User: What is the target, and where does the binder sit on it?

Reply: It is a DUF3024 domain-containing protein from Vibrionaceae, possibly just one domain of it. The binder, a nanobody, sits on a site made mostly of strands and loops. A structure prediction model supplies every structure and outcome here, so nothing is measured.

User: Here is the target sequence: MTFSIEEKSDYEVAIKKLLENRAERAKSNGVDLGYRFKRHSIEIFECHPSELHEAGYFEFKVAKVTFVKTKQHWNIYRITGNLKWVSYRRCPGVVALNDALTVIEQDEDRLFWGVAC

And the starting nanobody: QVQLQESGGGLVQAGGSLRLSCVASGRISSNTIMVWFRQAPGKERKFVAAILGNLVELAESVKGRFTISRDNAKNTVHLQMNSLKPEDTAVYYCHSYDLGTKEQYWGKGTQVTVSS

Folding the sequences together gives this model.
Amino acid sequence: MTFSIEEKSDYEVAIKKLLENRAERAKSNGVDLGYRFKRHSIEIFECHPSELHEAGYFEFKVAKVTFVKTKQHWNIYRITGNLKWVSYRRCPGVVALNDALTVIEQDEDRLFWGVAC
Amino acid sequence: QVQLQESGGGLVQAGGSLRLSCVASGRISSNTIMVWFRQAPGKERKFVAAILGNLVELAESVKGRFTISRDNAKNTVHLQMNSLKPEDTAVYYCHSYDLGTKEQYWGKGTQVTVSS
Repeated sequence: MTFSIEEKSDYEVAIKKLLENRAERAKSNGVDLGYRFKRHSIEIFECHPSELHEAGYFEFKVAKVTFVKTKQHWNIYRITGNLKWVSYRRCPGVVALNDALTVIEQDEDRLFWGVAC
Repeated sequence: QVQLQESGGGLVQAGGSLRLSCVASGRISSNTIMVWFRQAPGKERKFVAAILGNLVELAESVKGRFTISRDNAKNTVHLQMNSLKPEDTAVYYCHSYDLGTKEQYWGKGTQVTVSS
């Protein structure tokens, strides 16, 4: 199952605002920011252009947020070295998507983003 | 002027494990992408794994089997290789790319041989 068209439209407003808040830092390093929907999750990533990579870029997974219907809240995940998503221990879950995105954007523990401020 | 030194290669049976290390002569900054490439005999060099800060990417062929990590105190990047297959046989090269300076450096490579 996946998000409805209406749900995606609402969530995209919030996601794009987060990406805009970080866009200048990314652009100054030649980095593009992106997101994708997968089932009931939103994955956020950095794209770093590189001629050495077959795809022409490295894609670094920054964060994942997953909506849990039974609990009506969002789980927040960070990536590990084997590409496993693990719960973000400081703030594993929140009720509102905007609150999850704020946690990721602020990055208090410097665990989500590759591009420094 | 960064020098990269790979170690940890060797001969191992299929299904086995190896841990590669890449030590940098200077500090690996948070703005440096550290990459493992590999090159099998007669083949083109291919991307294996990359790390930038806490962020990682793995080639599809190694997902679930390899883990990349870094130790900033020791200026070292590791590639833990599990469930090795003969197809993983190659010279493994460490590469650094500084996002700020655009400087790039290569190590000399370390041989990994996986026997069936």

How do they meet?

Reply: Numbering runs sequentially along each chain, without an antibody scheme, and swaps always refer to the binder. CDR1 and CDR2 cover the target's F58 and F60, CDR2 also reaches the target's L83, and the framework meets the target's L52 and H53. Each trial is compared with the baseline, the best design so far.

User: What does the first trial, E57K+L99Y, do?

Reply: It ranks far lower, with no reliable pose. In the baseline, CDR2's E57 hydrogen-bonds to the target's H53 and E59 backbone, while CDR3's L99 only grazes the target. Reversing the charge at a well-connected position is a plausible cause, but the swaps aren't separated.

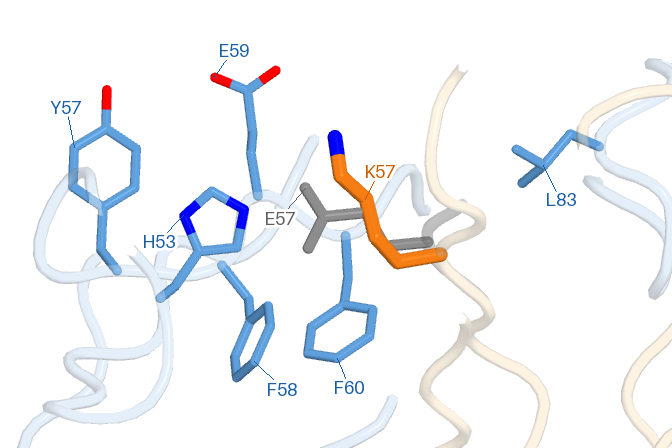
E57K near the target's H53, F58, E59 and F60, with the old side chain gray, the new one orange and target residues blue. Each close-up shows one of several predicted models, with close polar atoms joined by dashes; only those that persist from model to model count as bonds in the text.

User: And S30T+A50V+L55Y?

Reply: This is much less likely to bind, by the model, which cannot place it confidently. CDR1's S30 is peripheral, but in CDR2, A50 lies against the target's F58 and F60, and L55 against its F60, V62, W113 and G114. Larger side chains may crowd these spots.

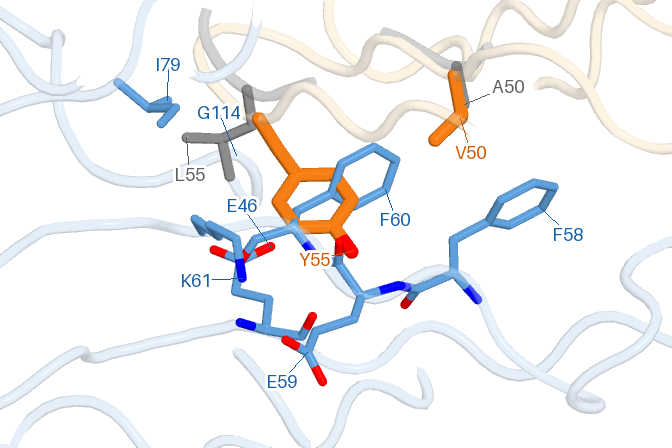
L55Y and A50V, laid onto the earlier pose, near the target's F58, F60 and G114.

User: What about L52D+V56E+E57M?

Reply: The set is predicted to be strongly deleterious, and no dependable pose emerges. The binder's L52 packs on the target's F60 and G114, and its V56 on G81 and L83. Acids probably suit these nonpolar contacts poorly, and methionine cannot reproduce the side-chain hydrogen bonding of the binder's E57.

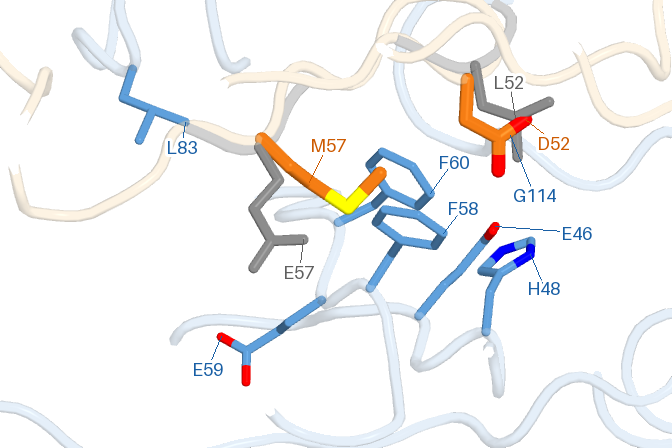
E57M and L52D, overlaid on the earlier pose, with the target's F58, E59, F60 and G114.

User: How does E57N fare alone?

Reply: It is expected to be a weaker binder. Asparagine keeps the bond to the target's E59 backbone and the contact with F60, but loses the H53 bond and the packing on F58 and E59. It is both shorter and uncharged, and either could matter.

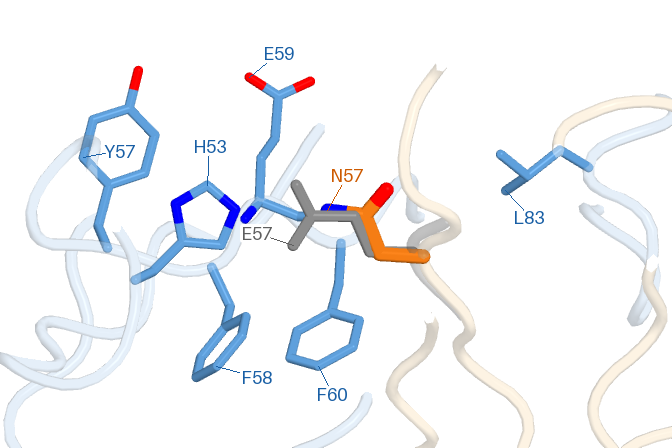
E57N beside the target's H53, F58, E59 and F60.

User: And E57D?

Reply: That swap is predicted to be neutral, so the baseline stays. Aspartate also loses the target's H53 and F58, while keeping the E59 backbone bond and packing on E59 and F60. Since it is about the size of asparagine, the negative charge seems to matter more than reach.

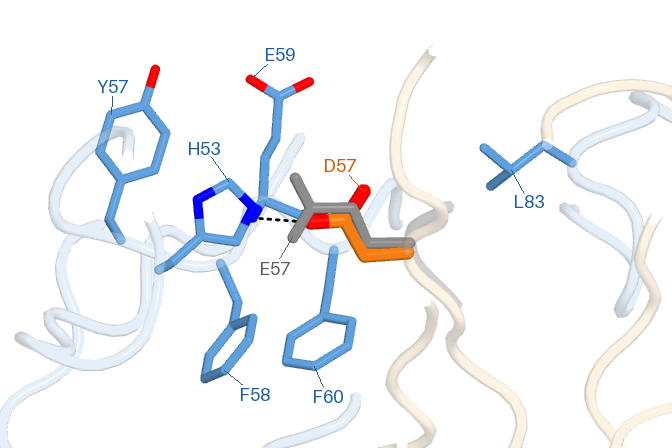
E57D with the target's H53, F58, E59 and F60.

User: What happens with A50L+L52P?

Reply: The pair is far inferior by the score, and its placement is uncertain. Both positions rest on the target's F60. Leucine may overfill the alanine's space, and proline may distort CDR2.

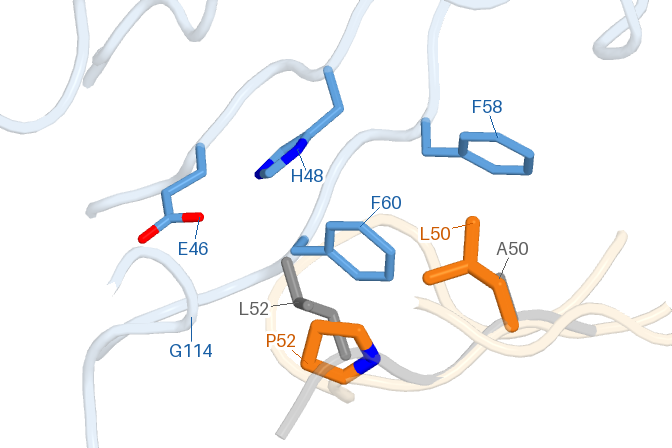
L52P and A50L, set on the earlier pose, near the target's F58, F60 and G114.

User: What about L55R?

Reply: It ranks higher and becomes the baseline. Arginine keeps the packing on the target's F60, gives up V62, W113 and G114, and forms a salt bridge with E46. Nearby contacts go too, including the bond from the binder's N54 to the target's R110 backbone. The charge pair apparently outweighs those losses.

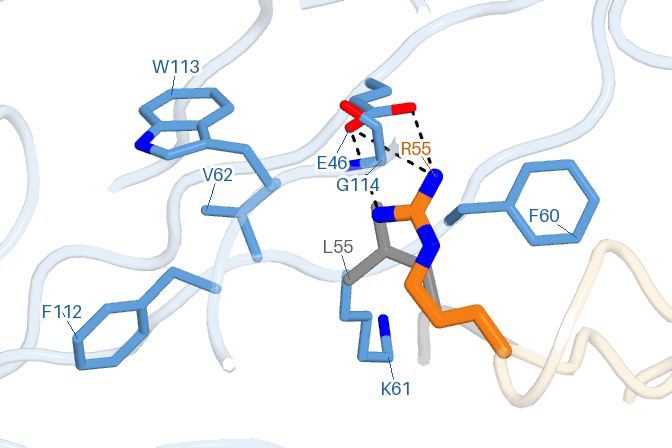
L55R among the target's E46, F60, V62, W113 and G114.

User: How does E57N do on this baseline?

Reply: Here it is expected to be a much weaker binder. Asparagine holds the target's E59 backbone and packs on E59 and F60, but loses H53 and F58. This again suggests a preference for an acid, though the contacts don't explain the larger penalty.

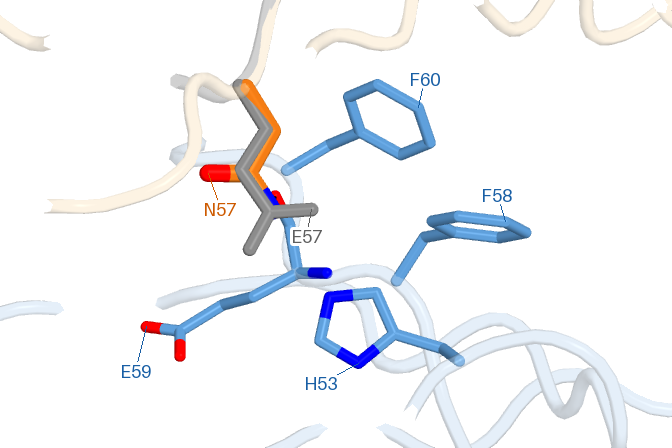
E57N next to the target's H53, F58, E59 and F60.

User: And I33M+Y97Q?

Reply: This pair is more likely to bind, by the model, and is carried forward. In CDR1, methionine retains the target's F58 and F60 and adds H48, which isoleucine no longer touches once L55R is in. The binder's K46 also picks up the target's E54. CDR3's position 97 makes no lasting contact either way, but neither swap can be credited alone.

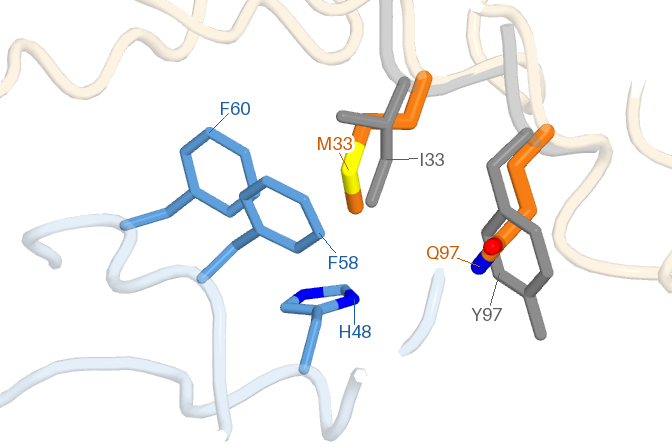
I33M and Y97Q with the target's H48, F58 and F60.

User: What does S30F+R55W+L58V do?

Reply: It ranks far lower, without a trustworthy pose. Tryptophan cannot replace the arginine's salt bridge to the target's E46, which may be the main cost. The other swaps enlarge a marginal CDR1 residue and shorten the CDR2 leucine that touches the target's L83.

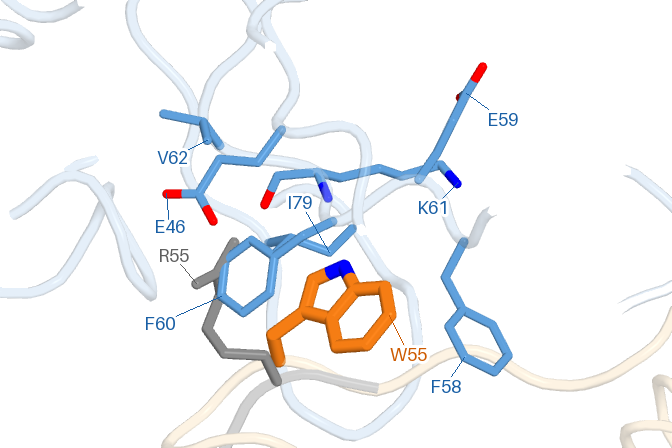
R55W near the target's E46, F60 and K61.

User: And M33N+L58R+H95L?

Reply: The model finds it far less likely to bind and settles on no clear pose. The binder's M33 covers the target's H48, F58 and F60, its L58 meets L83, and CDR3's H95 meets the target's L52. Putting polar groups on the first two patches could be costly, though the effects can't be separated.

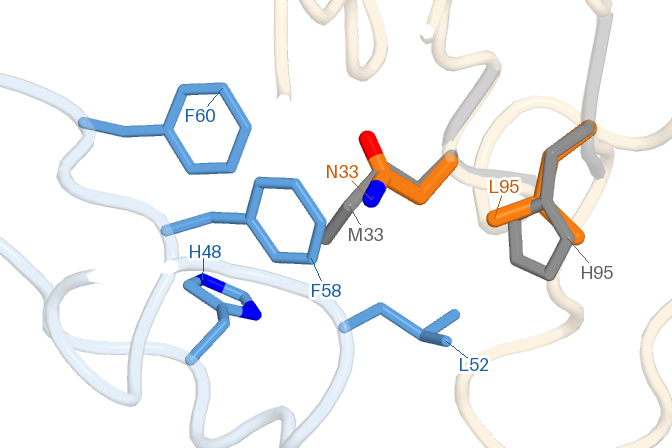
M33N and H95L, placed on the earlier pose, with the target's H48, L52, F58 and F60.

User: How about V35I+V56L+L58F?

Reply: These are predicted to be strongly deleterious. Position 35 in CDR1 still touches the target's F58, positions 56 and 58 still touch L83, and 56 adds G81. However, the binder's F47 loses its backbone hydrogen bond with the target's E54, and the binder's A50 loses F60. The extra bulk may disturb the neighboring fit.

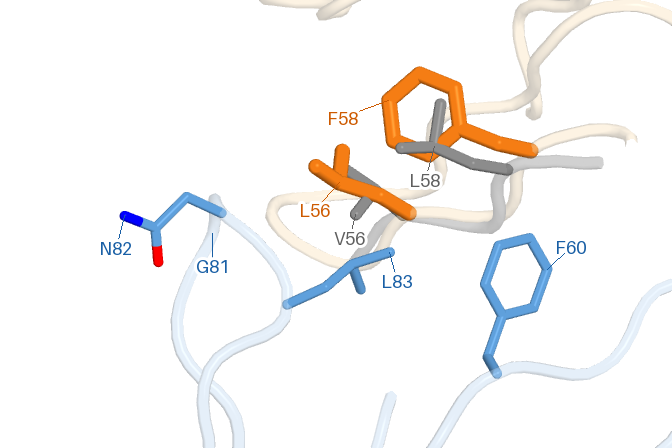
V56L and L58F beside the target's G81, N82 and L83.

User: What about S30D+M33I+L99V?

Reply: It is superior by the score and becomes the baseline. The restored isoleucine keeps the target's H48, F58 and F60, and the binder's D30 merely brushes V115, as serine does. The binder's V99 and L52 now pack on the target's H48, and its K102 bonds to the N29 backbone, although its K46 loses E54. A closer fit around H48 may help, but no single swap is isolated.

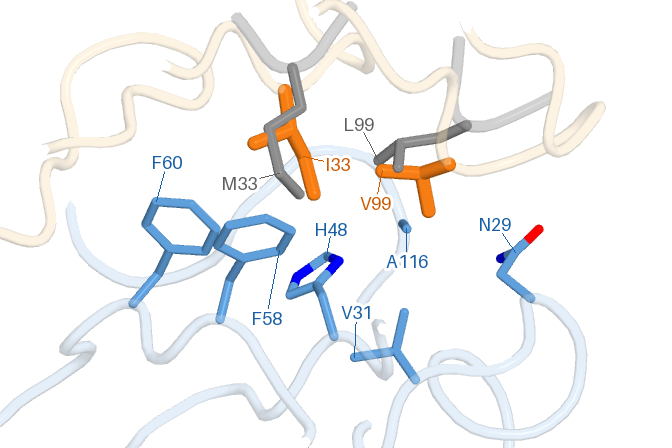
M33I and L99V with the target's N29, H48, F58 and F60.

User: And L52T?

Reply: A weaker binder is expected. Threonine keeps the target's F60 but no longer reaches H48. The binder's V99 also loses H48 and its K102 loses N29, while its D30 gains V115. Leucine's longer nonpolar side chain seems to support this part of the interface.

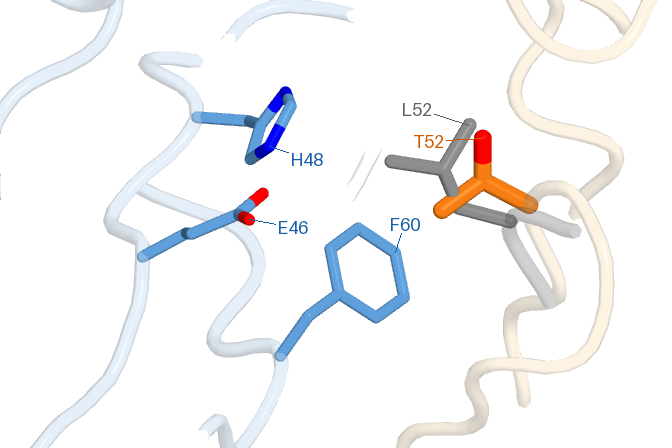
L52T near the target's E46, H48 and F60.

User: What does I51L+N54S+E57R give?

Reply: It ranks much lower. CDR2's positions 51 and 54 hardly meet the target before or after. Arginine gains a salt bridge with the target's E59, but loses the bonds to H53 and the E59 backbone and sits near the positive K61. The binder's K102 also loses the target's N29. Repulsion from K61 would fit the apparent preference for an acid, though the other swaps may contribute.

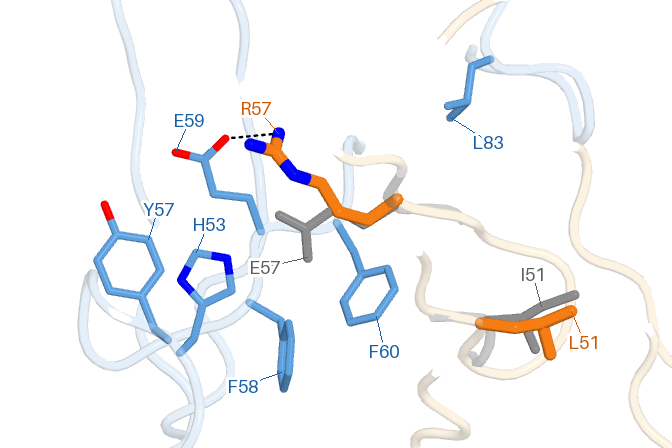
E57R and I51L with the target's H53, F58, E59 and F60.

User: How does R55V compare?

Reply: It is inferior by the score. Valine packs on the target's F60, I79 and G114, and neighboring CDR2 residues gain contacts with R110, L111 and G114. That apparently fails to make up for the lost salt bridge to E46.

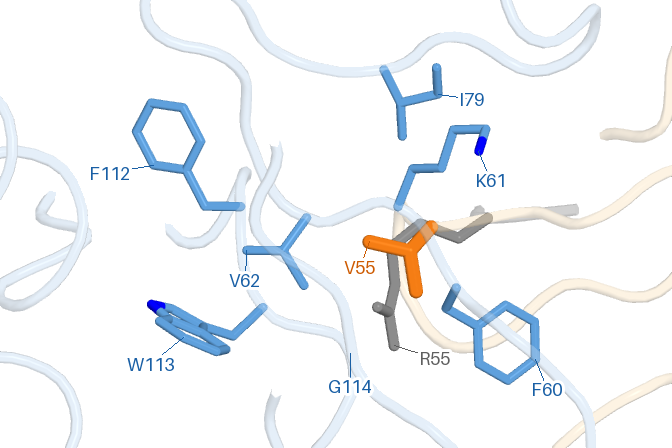
R55V among the target's F60, I79 and G114.

User: And I33L+R55I?

Reply: This is expected to be a far weaker binder. Isoleucine at 55 packs on the target's E46, F60, V62, W113 and G114 but offers no charge, and leucine at 33 loses H48. The pose shifts, with the binder's L52 leaving the target's H48 and F60 for G114, and its E57 losing the H53 bond. That rearrangement may compound the missing salt bridge.

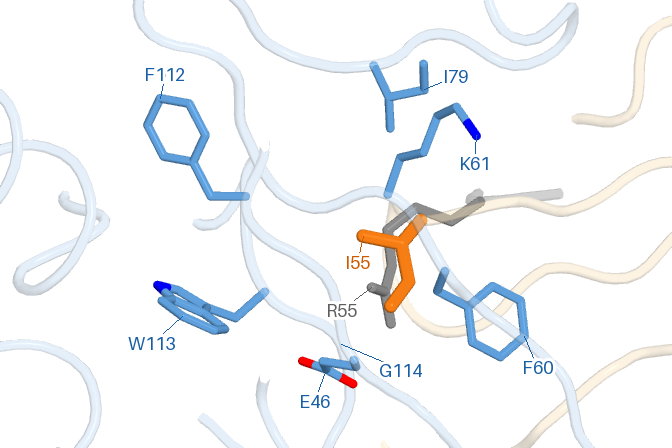
R55I with the target's E46, F60, W113 and G114.

User: What about E57D+L58I?

Reply: It ranks about level, and the baseline is unchanged. Aspartate keeps the bonds to the target's H53 and E59 backbone, with less packing, and isoleucine still meets L83. The binder's R55 gains a bond to the target's F60 backbone, while its H95 loses the target's L52. Both swaps preserve side-chain character, which probably explains the tolerance.

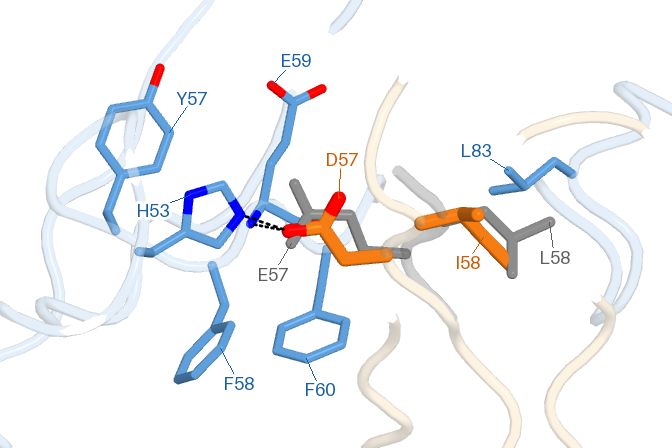
E57D and L58I beside the target's H53, E59 and L83.

User: And R55S?

Reply: It is less likely to bind, by the model. Serine touches the target's F60 and bonds to the K61 backbone, and other binder residues gain bonds to the R110 and A116 backbones. But the E46 salt bridge is gone, and the binder's I33 loses the target's F58. Neutral hydrogen bonds seem a poor substitute for the charge pair.

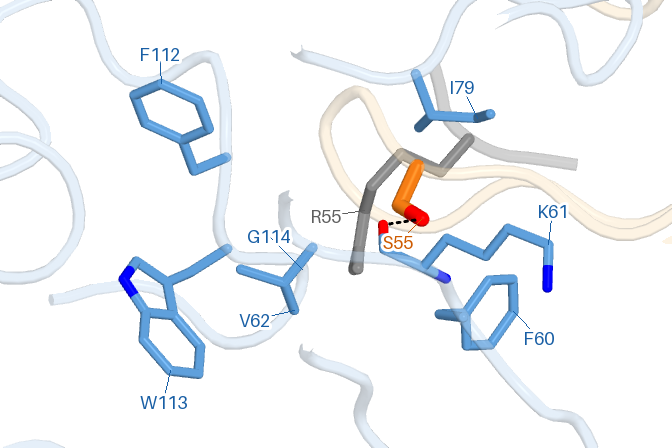
R55S near the target's F60, K61 and G114.

User: Which design is best overall?

Reply: The baseline reached with S30D+M33I+L99V, which ranks far higher than the start and has a confidently predicted interface. Its net swaps are S30D+L55R+Y97Q+L99V.

Its sequence is: QVQLQESGGGLVQAGGSLRLSCVASGRISDNTIMVWFRQAPGKERKFVAAILGNRVELAESVKGRFTISRDNAKNTVHLQMNSLKPEDTAVYYCHSQDVGTKEQYWGKGTQVTVSS

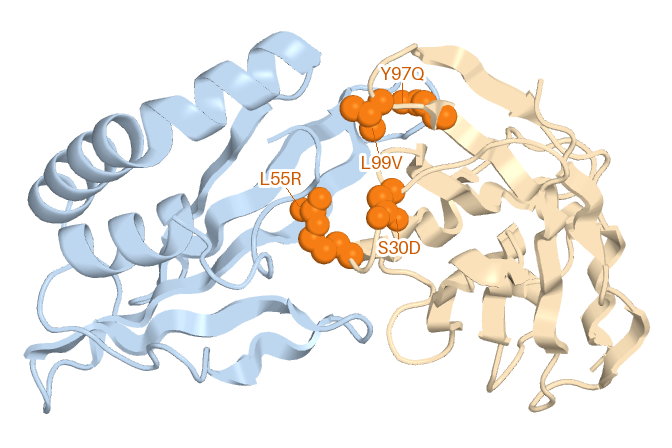
The final complex, with the target pale blue, the binder pale orange and side chains that differ from the start as orange spheres.

User: So what does this target want from a binder?

Reply: The predictions favor a snug nonpolar cover over the target's H48, F58 and F60, supplied by the binder's I33 (or methionine), V35, A50, L52 and V99. The binder's V56 and L58 cover the target's L83, while its F37, F47, H95 and W106 meet the target's L52 and H53.

Around that core, they favor two charges. Arginine at binder position 55 pairs with the target's E46 and ranks above leucine, valine and serine. At 57, glutamate or aspartate bonds to the target's E59 backbone and often H53.

They argue against removing either charge or trimming the binder's L52 to threonine. With less certainty, since these swaps come in groups, they also disfavor a positive residue at 57, more bulk at 35, 50, 56 or 58, and polar side chains on the nonpolar patches.